# Substitutions in a minibinder designed against glutathione peroxidase

Target, glutathione peroxidase: MKLYLFTLIPILSMSLSASPSLYEHKLISIDGESTSLSDHKGKVILMVNVASRCGFTRQYKGLEELYKQYKDQGLVVCGFPCNQFGGQEPGSESEILSFCSSKFGVTFPMYSKIEVNGPNRHPLYEAIIGEKGPLKGNIKWNFGKILIGKDGQPIERFGSMTSPSSKKLIKAIEEAIES

Starting minibinder: QEERREKLEEFAEKRMEEFIERLMRRYVERKKERGEEVDPEDQEDREEFQDENAEELEKFFDELMEIIEKYEE

Backbone model:
Amino acid sequence: MKLYLFTLIPILSMSLSASPSLYEHKLISIDGESTSLSDHKGKVILMVNVASRCGFTRQYKGLEELYKQYKDQGLVVCGFPCNQFGGQEPGSESEILSFCSSKFGVTFPMYSKIEVNGPNRHPLYEAIIGEKGPLKGNIKWNFGKILIGKDGQPIERFGSMTSPSSKKLIKAIEEAIES
Amino acid sequence: QEERREKLEEFAEKRMEEFIERLMRRYVERKKERGEEVDPEDQEDREEFQDENAEELEKFFDELMEIIEKYEE
């Protein structure tokens, strides 16, 4: 008499829900090298759209402190320069890198300038915040934050007014690391 | 203090969004008075609005962020 096999099939439906990998989207590092988020596979990723002019640029210091505090536990901070909010990132990649590294000592990965909203949105951002993305909705201003889990899946978004020292953000990072 | 700061960050985020939309409506009205068309949902029109109003937007956002930072003690 054959045994029932009721236990084997539910797992297949979970594999069909897998989104396209965020690691597949091509990026250019701020140094001009072809790359992708696959460099950070298995880490918790904090994506931040950044700008070098004024107000919120002091968040760079806090982002660097956050990165240094959690990097050995599997966090990476990824900075995406973007000129779409008040025209506050007009410079070249070399000017942006010089500013971030010389003034704030930024050591976390930086990428070449991209668009995060509109019809020319970079495919990485489209996959997360576009019409079919799990965290749908336009970025509102500079220093918006998107948390990606160790499995490469988007977890949560944080606004520009959520500083790098925010307890809500830190708790979300720690929970993502421990998951 | 921790909960108070989180609520202040949430409040400031809403104020930021409300200020952007209020300035956008003013920008649309000024353009209409000059016979120009602006679609407040079009990304290029929003970018032009933000570029033209960057100093005012930035000043308001800096004030909001300073309020948050005052309570980091």
């Amino acid at each position: 008499m054959k045994l029932y096999l009721f236990t084997l099939i539910p797992i297949l439906s979970m594999s069909l829900s897998a989104s396209p990998s965020l690691y597949e989207h091509k990026l250019i590092s701020i140094d001009g090298e072809s790359t992708s988020l696959s460099d950070h596979k298995g880490k918790v990723i904090l994506m931040v759209n950044v700008a070098s002019r004024c107000g919120f640029t002091r968040q760079y210091k806090g982002l660097e402190e956050l990165y240094k505090q959690y990097k050995d536990q599997g966090l990476v901070v990824c900075g995406f320069p973007c000129n779409q909010f008040g025209g506050q990132e007009p410079g070249s990649e070399s000017e942006i890198l010089s500013f971030c590294s010389s003034k704030f000592g930024v050591t976390f990965p930086m990428y070449s300038k991209i668009e995060v909203n509109g019809p020319n949105r970079h495919p990485l951002y489209e996959a997360i915040i576009g019409e079919k993305g799990p965290l749908k909705g336009n970025i509102k201003w500079n220093f918006g934050k998107i948390l990606i889990g160790k499995d490469g899946q988007p977890i949560e978004r944080f606004g520009s007014m959520t500083s790098p020292s925010s307890k809500k953000l830190i708790k979300a990072i720690e929970e993502a690391i421990e998951s | 203090q921790e909960e108070r700061r989180e609520k202040l960050e949430e409040f400031a985020e809403k104020r930021m969004e409300e200020f952007i939309e209020r300035l956008m409506r003013r920008y649309v009205e000024r353009k209409k008075e000059r016979g120009e068309e602006v679609d407040p949902e079009d990304q290029e029109d929003r970018e032009e609005f933000q570029d033209e109003n960057a100093e005012e937007l930035e000043k308001f956002f800096d004030e909001l962020m300073e309020i948050i930072e005052k309570y980091e003690e």

The site consists mostly of target loops, including C54–G55, Q84–Q88, K140–W141 and G159–S166, with helical residues F56, R58, K167 and K168 alongside. The binder presents two helices. Helix 1 runs along target residues 159–168 and reaches K140, while helix 2 crosses Q84, W141, F56 and M161.

All structures and binding effects here, however plausible, are computed predictions rather than measurements. Each mutant is built on and compared with the reference, the best design so far, which is initially the starting sequence. Substitutions always refer to the binder.

## L64->F

L64, in helix 2, packs against target M161. If we introduce L64->F, we see much weaker predicted binding, and the mutant has no reliable placement on the target. Phenylalanine is still hydrophobic, but its rigid ring may be too bulky for the space beside the methionine.

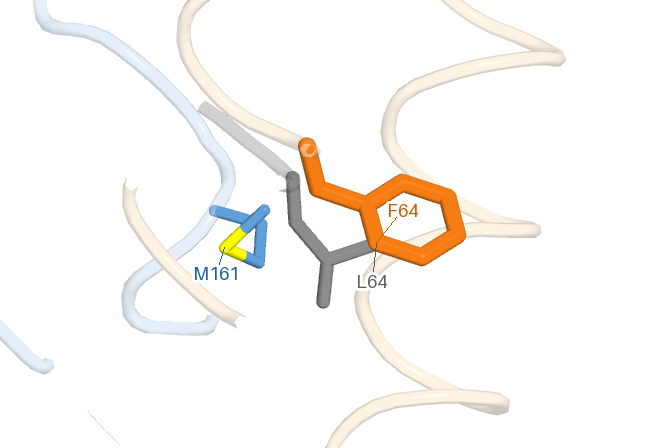
L64->F beside target M161, with the old side chain in gray, the new one in orange and target residues in blue. These views use one predicted model apiece and draw its polar contacts as dashes; only those that persist from model to model count as bonds in the text.

## R5->Q/E13->Y/M65->L

In helix 1, R5 hydrogen-bonds to target S163, and E13 to the backbone of target S160 and M161. M65, in helix 2, rests on target F56 and M161. In silico, this mutant's affinity falls far below that of the reference, and its position is uncertain. Tyrosine may fit poorly against the loop backbone, or branched leucine may fail to follow methionine's path, but the effects cannot be separated.

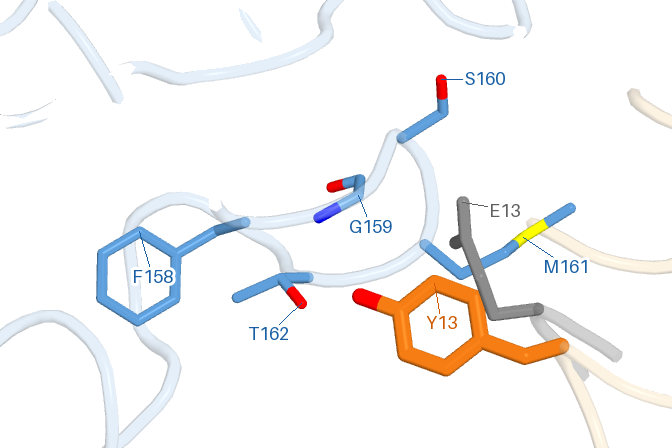
E13->Y with target F158 through T162, the mutant superposed on the reference pose.

## E9->P/A12->V/E47->L

E9 hydrogen-bonds to target S166, A12 touches target M161, and E47, in helix 2, hydrogen-bonds to target Q84. The mutant is predicted to bind far more weakly than the reference. No dependable complex emerges. Proline within helix 1 is a natural suspect because it interrupts backbone hydrogen bonding, although valine also adds bulk and leucine removes a polar group.

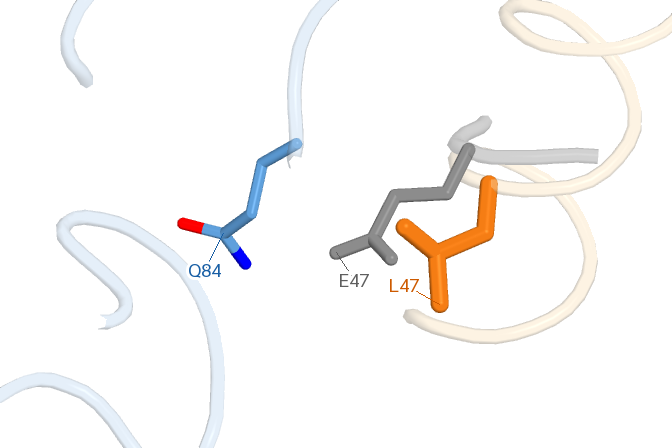
E47->L near target Q84, with the mutant overlaid on the reference pose.

## L57->F

L57, in helix 2, lies against target W141. After L57->F, the binder shows a large predicted loss of affinity and no well-defined binding mode. Aromatic rings can pair favorably, but only with enough room and a suitable angle. As at position 64, leucine appears to fit where phenylalanine does not.

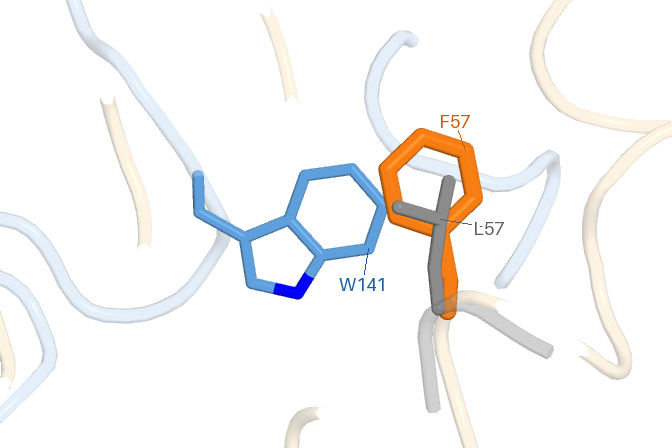
L57->F next to target W141.

## E10->K/E13->A/E72->D

E10 grazes target K168, E13 binds the backbone of target S160 and M161, and E72, at the end of helix 2, hydrogen-bonds to target S165. If tested, this mutant is expected to finish far behind the reference. Its contacts cannot be assigned with confidence. Lysine could repel K168, alanine cannot make side-chain hydrogen bonds, and aspartate has less reach, so any of the three may contribute.

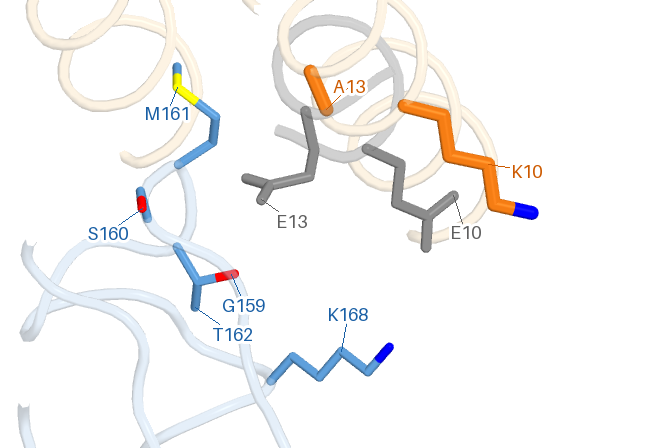
E13->A and E10->K with target G159 through T162 and K168.

## A12->N

A12, in helix 1, packs against target M161. The predicted effect of A12->N is that binding becomes neither stronger nor weaker. Asparagine keeps the contact without finding a hydrogen-bond partner on the target, which suggests room for a modest polar group but little benefit from one. Alanine is retained.

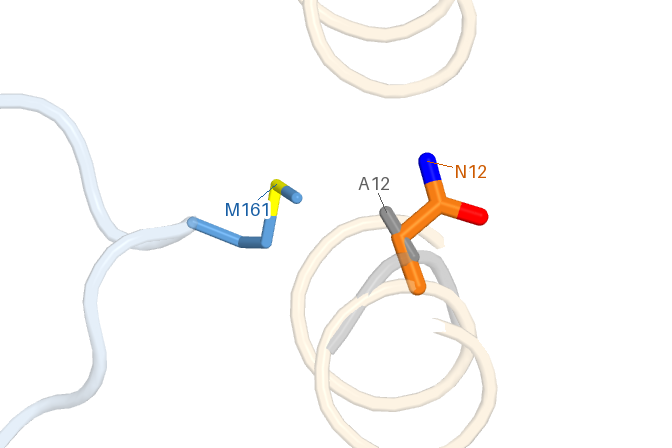
A12->N beside target M161.

## E13->N/Q50->W/F61->M

E13 binds the target backbone at S160 and M161. In helix 2, Q50 touches target F85 and W141 and hydrogen-bonds to the G86 backbone, while F61 packs on target F56 and W141. If we introduce these substitutions, predicted binding holds steady, so the reference is unchanged.

N13 preserves the backbone hydrogen bonds and adds one to target T162. W50 covers target F85, G86 and W141 and bonds to the Q84 backbone, and M61 keeps phenylalanine's partners. Elsewhere, binder R5 loses target S163, and binder Q43 loses target N117 and G118. Gains and losses may cancel, but position 13 seems not to require a charge.

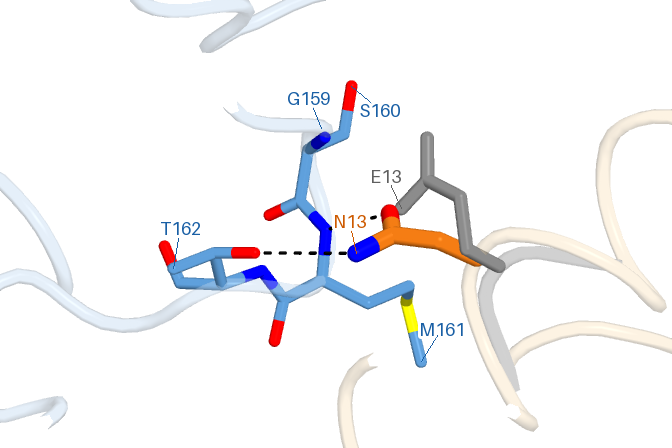
E13->N against target G159, S160, M161 and T162.

## R5->Y

R5, near the start of helix 1, hydrogen-bonds to target S163. In silico, the affinity of the R5->Y mutant declines relative to the reference. Tyrosine loses that bond and only brushes target S166. Binder E17 gains a salt bridge to target K140, but binder E2 and E58 lose their links to target K167 and Q88, respectively. A flexible polar side chain probably reaches the serine more easily than a ring does.

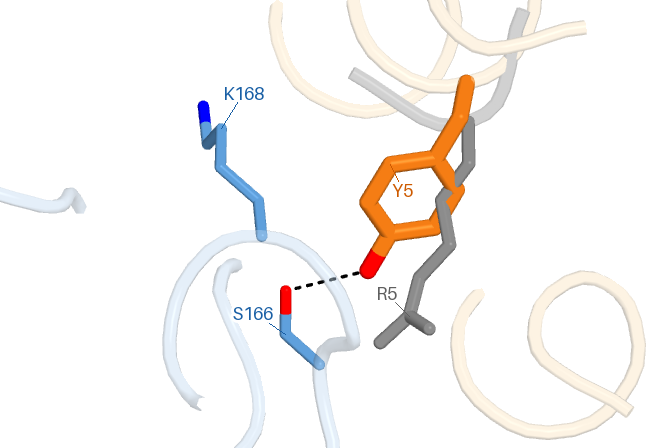
R5->Y with target S166 and K168, the reference binder superposed on the mutant pose.

## E9->D/E58->K/F61->W

E9 hydrogen-bonds to target S166. E58, in helix 2, touches target C54 and bonds to target Q88 and the G55 backbone, and F61 lies against target F56 and W141. The mutant is predicted to show much weaker binding than the reference, and it has no settled position. Shortening residue 9, reversing the charge at 58 and enlarging 61 are all plausible causes.

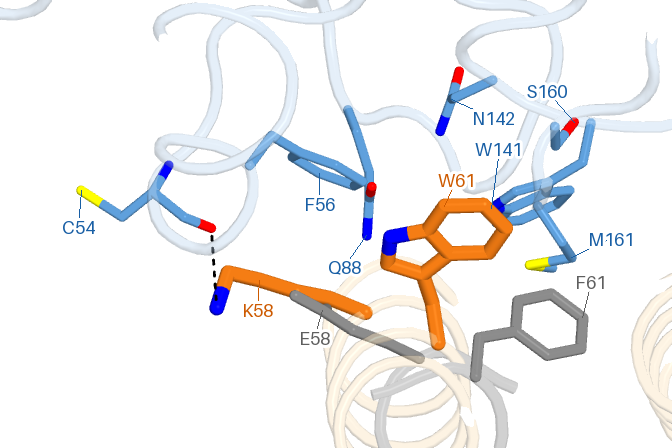
E58->K and F61->W among target C54, F56, Q88, W141, N142, S160 and M161.

## E13->G/Q43->M/E69->R

E13 bonds to the target's S160–M161 backbone. In helix 2, Q43 touches target N117 and G118, and E69 forms a salt bridge with target R58. After these substitutions, the binder suffers a large loss in computed affinity and cannot be placed reliably. Glycine removes the bonding side chain and may loosen helix 1, while arginine replaces an attractive charge pair with a potentially repulsive one. Neither effect is isolated.

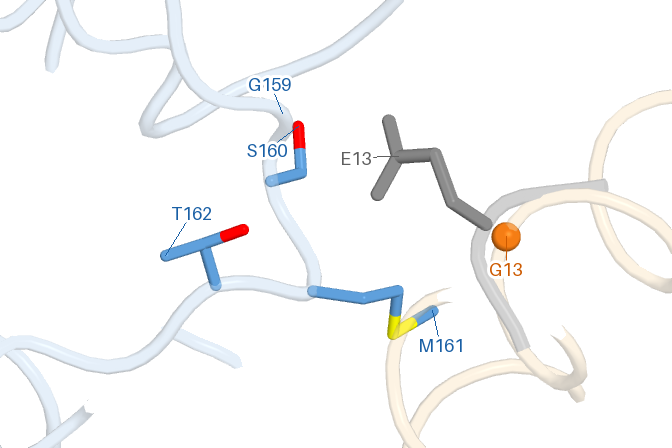
E13->G with target G159 through T162, the mutant overlaid on the reference pose.

## E47->Q

E47 packs against and hydrogen-bonds to target Q84, but also lies close to the like charge of target E115. If E47->Q is tested, it is predicted to come out ahead of the reference. Glutamine still packs on Q84, although the hydrogen bond is absent from this model, and binder M65 gains contact with target G55. Removing the repulsion while keeping the side chain's size and polarity probably explains the gain. This mutant becomes the reference.

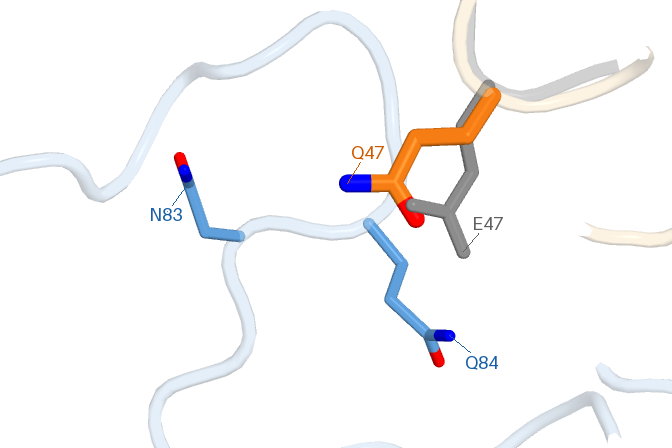
E47->Q beside target N83 and Q84.

## R5->Q/E17->D/E58->A

R5 hydrogen-bonds to target S163, and E17, in helix 1, packs on target K140. In the current reference, E58 touches target C54 and Q88 and bonds to target W141 and the G55 backbone. The predicted effect of the three substitutions is stronger binding, and all are carried forward.

Q5 keeps the bond to S163, D17 forms a salt bridge with K140, and A58 packs on W141. Binder E9 gains contacts with target T162 and S163, while binder E6, Q43 and Q50 each give up some packing. The salt bridge may help, as may avoiding the cost of burying a glutamate, but the gain belongs to the set. Q5 is evidently tolerated, which shifts suspicion for the earlier loss toward E13->Y or M65->L.

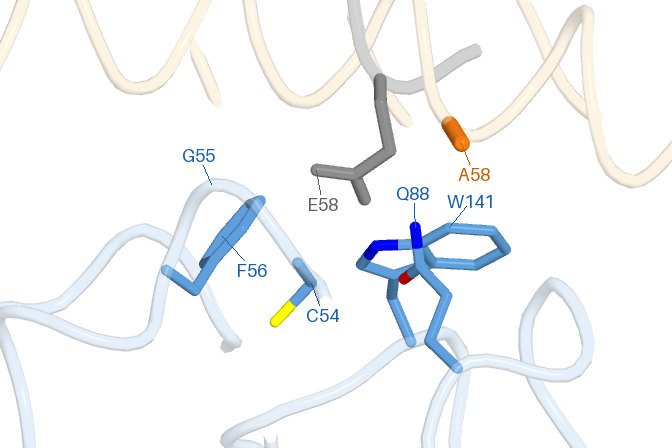
E58->A with target C54, G55, F56, Q88 and W141.

## I68->V

I68, late in helix 2, packs against target M161. If we introduce I68->V, modelled binding stays about the same. The shorter valine hardly reaches the methionine, and binder E6 recovers its packing on target K168. Close contact from position 68 therefore appears dispensable, though the reference keeps isoleucine.

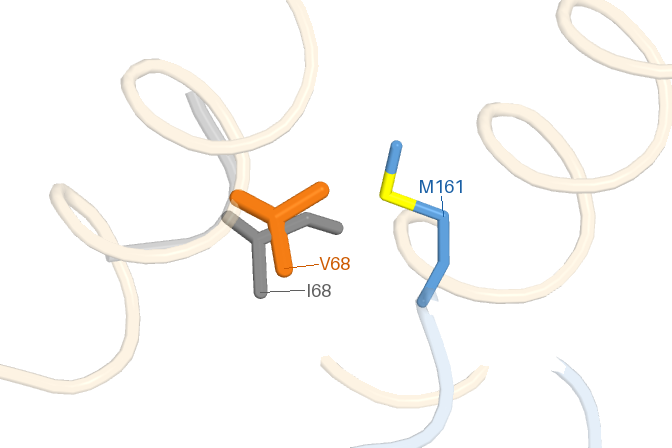
I68->V near target M161.

## E10->D/I20->L/Y71->I

In helix 1, E10 and I20 make only glancing contact with target K168 and K140, respectively. Y71, in helix 2, has no consistent target partner. In silico, the mutant's affinity improves over the reference, which it replaces.

D10 forms a salt bridge with K168, L20 packs on K140, and I71 remains out of contact. Binder Q5 adds a hydrogen bond to target S165 and binder R46 reaches target N138, while binder E6 and E72 lose hydrogen bonds. Better engagement of the lysines, through charge at one and nonpolar packing at the other, is a plausible explanation, although no substitution is tested alone.

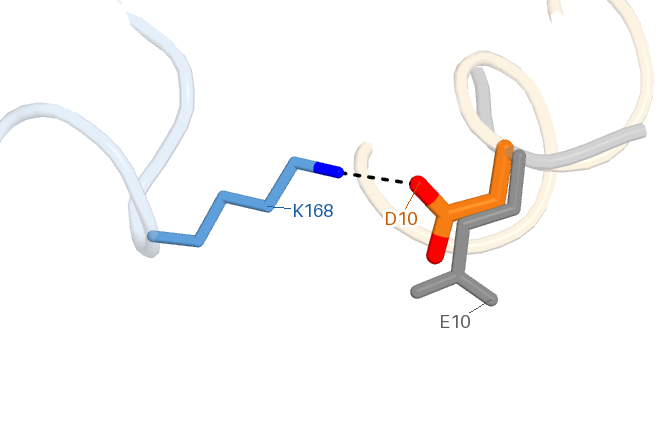
E10->D next to target K168.

## E2->P

E2, at the beginning of helix 1, packs on target K167. The E2->P mutant is expected to bind on par with the reference, and it is not adopted. Proline makes no lasting target contact, and binder E9 trades its bond to target S166 for packing on S163. The K167 contact seems minor, and proline is generally easier to accommodate in a helix's first turn than farther along.

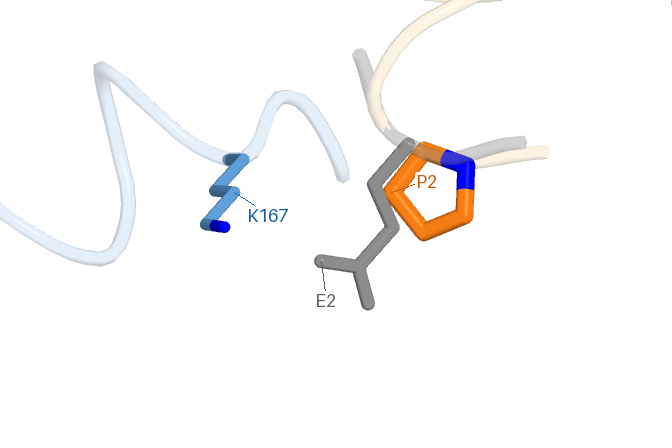
E2->P near target K167.

## E33->A/R46->N/M65->A

E33, in helix 1, has no regular target contact. In helix 2, R46 packs on target N138, and M65 on target F56 and M161. After these substitutions, the binder shows a predicted loss in affinity relative to the reference.

A33 remains uninvolved, and N46 hydrogen-bonds to N138. A65 touches target G55 and F56 but no longer M161, and binder E13 loses its bonds to the target's S160–M161 backbone. New contacts, including binder F61 with M161, apparently do not compensate. Removing methionine's bulk may unsettle the fit around this loop.

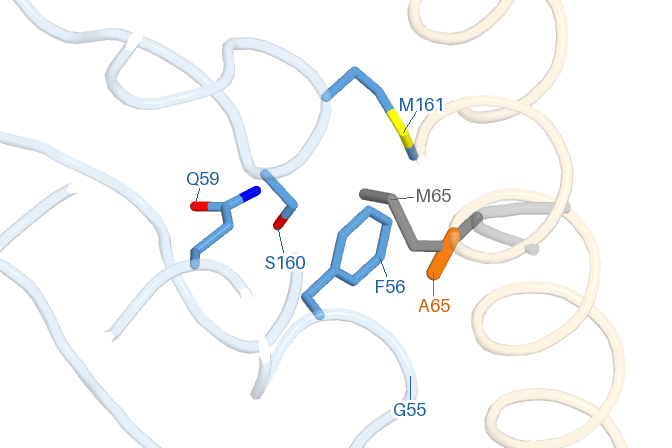
M65->A with target G55, F56, Q59, S160 and M161.

## R46->N/D51->E/M65->A

R46 touches target N138, and M65 spans target F56 and M161, while D51, also in helix 2, has no stable partner in this reference. If tested, the mutant is expected to fall behind the reference.

N46 again bonds to N138, and E51 finds no partner. A65 again loses M161, while binder E13 loses target G159 and its bond to the S160 backbone. The repeated pattern points to the shared substitutions without distinguishing between them.

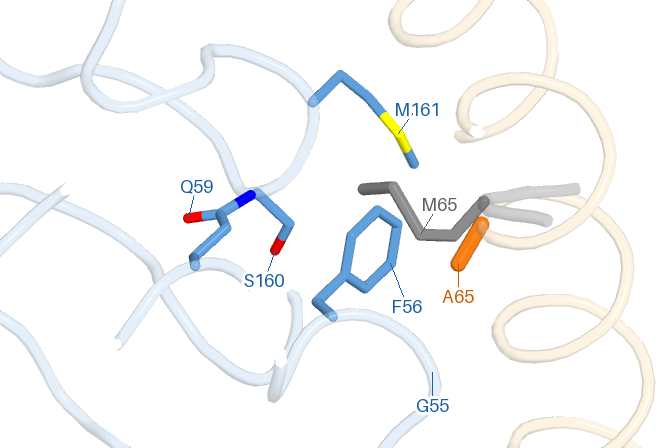
M65->A amid target G55, F56, Q59, S160 and M161.

## E6->D/R46->N/E66->D

E6, in helix 1, packs on target K168, and R46 on target N138. E66, in helix 2, makes no persistent contact. The computed effect of this combination is no appreciable change in binding, so the reference stands.

D6 hydrogen-bonds to target S166 and the backbone of K167 and K168, but binder E9 loses its own bond to S166, which may offset the gain. N46 bonds to N138, and D66 stays out of contact. Because R46->N appears here without a net penalty, M65->A is the likelier cause of the two preceding losses.

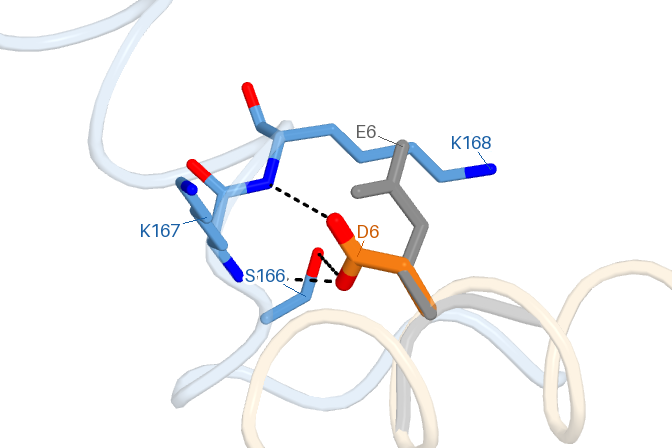
E6->D with target S166, K167 and K168.

## The resulting design

The best design carries R5->Q/E10->D/E17->D/I20->L/E47->Q/E58->A/Y71->I. Its predicted binding is far better than that of the starting design, and its interface is modelled with confidence.

Final minibinder: QEERQEKLEDFAEKRMDEFLERLMRRYVERKKERGEEVDPEDQEDRQEFQDENAEELAKFFDELMEIIEKIEE

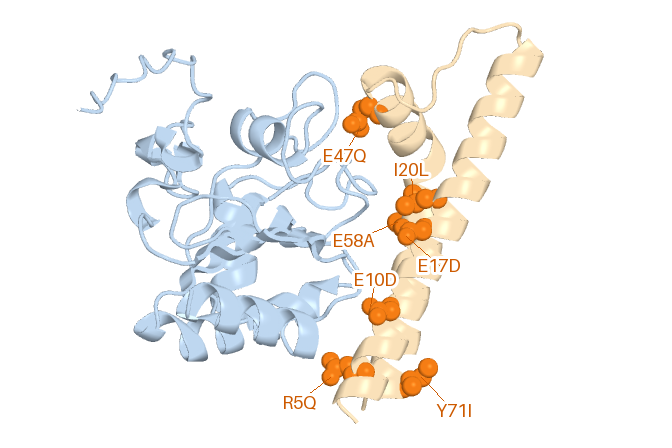
The final complex, with the target in pale blue, the binder in pale orange and side chains that differ from the start as orange spheres.

## What the predictions favor

The predictions favor a closely fitted hydrophobic center, with binder M16, L57, F61, L64 and M65 covering target F56, W141 and M161. Leucine is preferred to phenylalanine at 57 and 64, and methionine is probably best kept at 65. Alanine suits position 58 in the best design, where binder D62 contacts target C54, G55 and Q88.

Around this center, the models favor polar side chains that reach the target's loops. Position 13 appears to need a hydrogen-bonding group of modest size, glutamate or asparagine, against the S160–M161 backbone. Binder Q5 and E9 engage target S163, S165 and S166. Acidic binder residues D10, D17 and E69 pair with target K168, K140 and R58, respectively, and binder L20 adds packing on K140. Near target E115, position 47 does better with neutral glutamine than with glutamate.

The clearest changes to avoid are phenylalanine at 57 or 64 and tyrosine at 5. Proline at 9, positive charge at 10, 58 or 69, and tyrosine, alanine or glycine at 13 are also suspect, although they appear only in combinations. Positions 2, 12 and 68 tolerate the substitutions tried, with no predicted gain.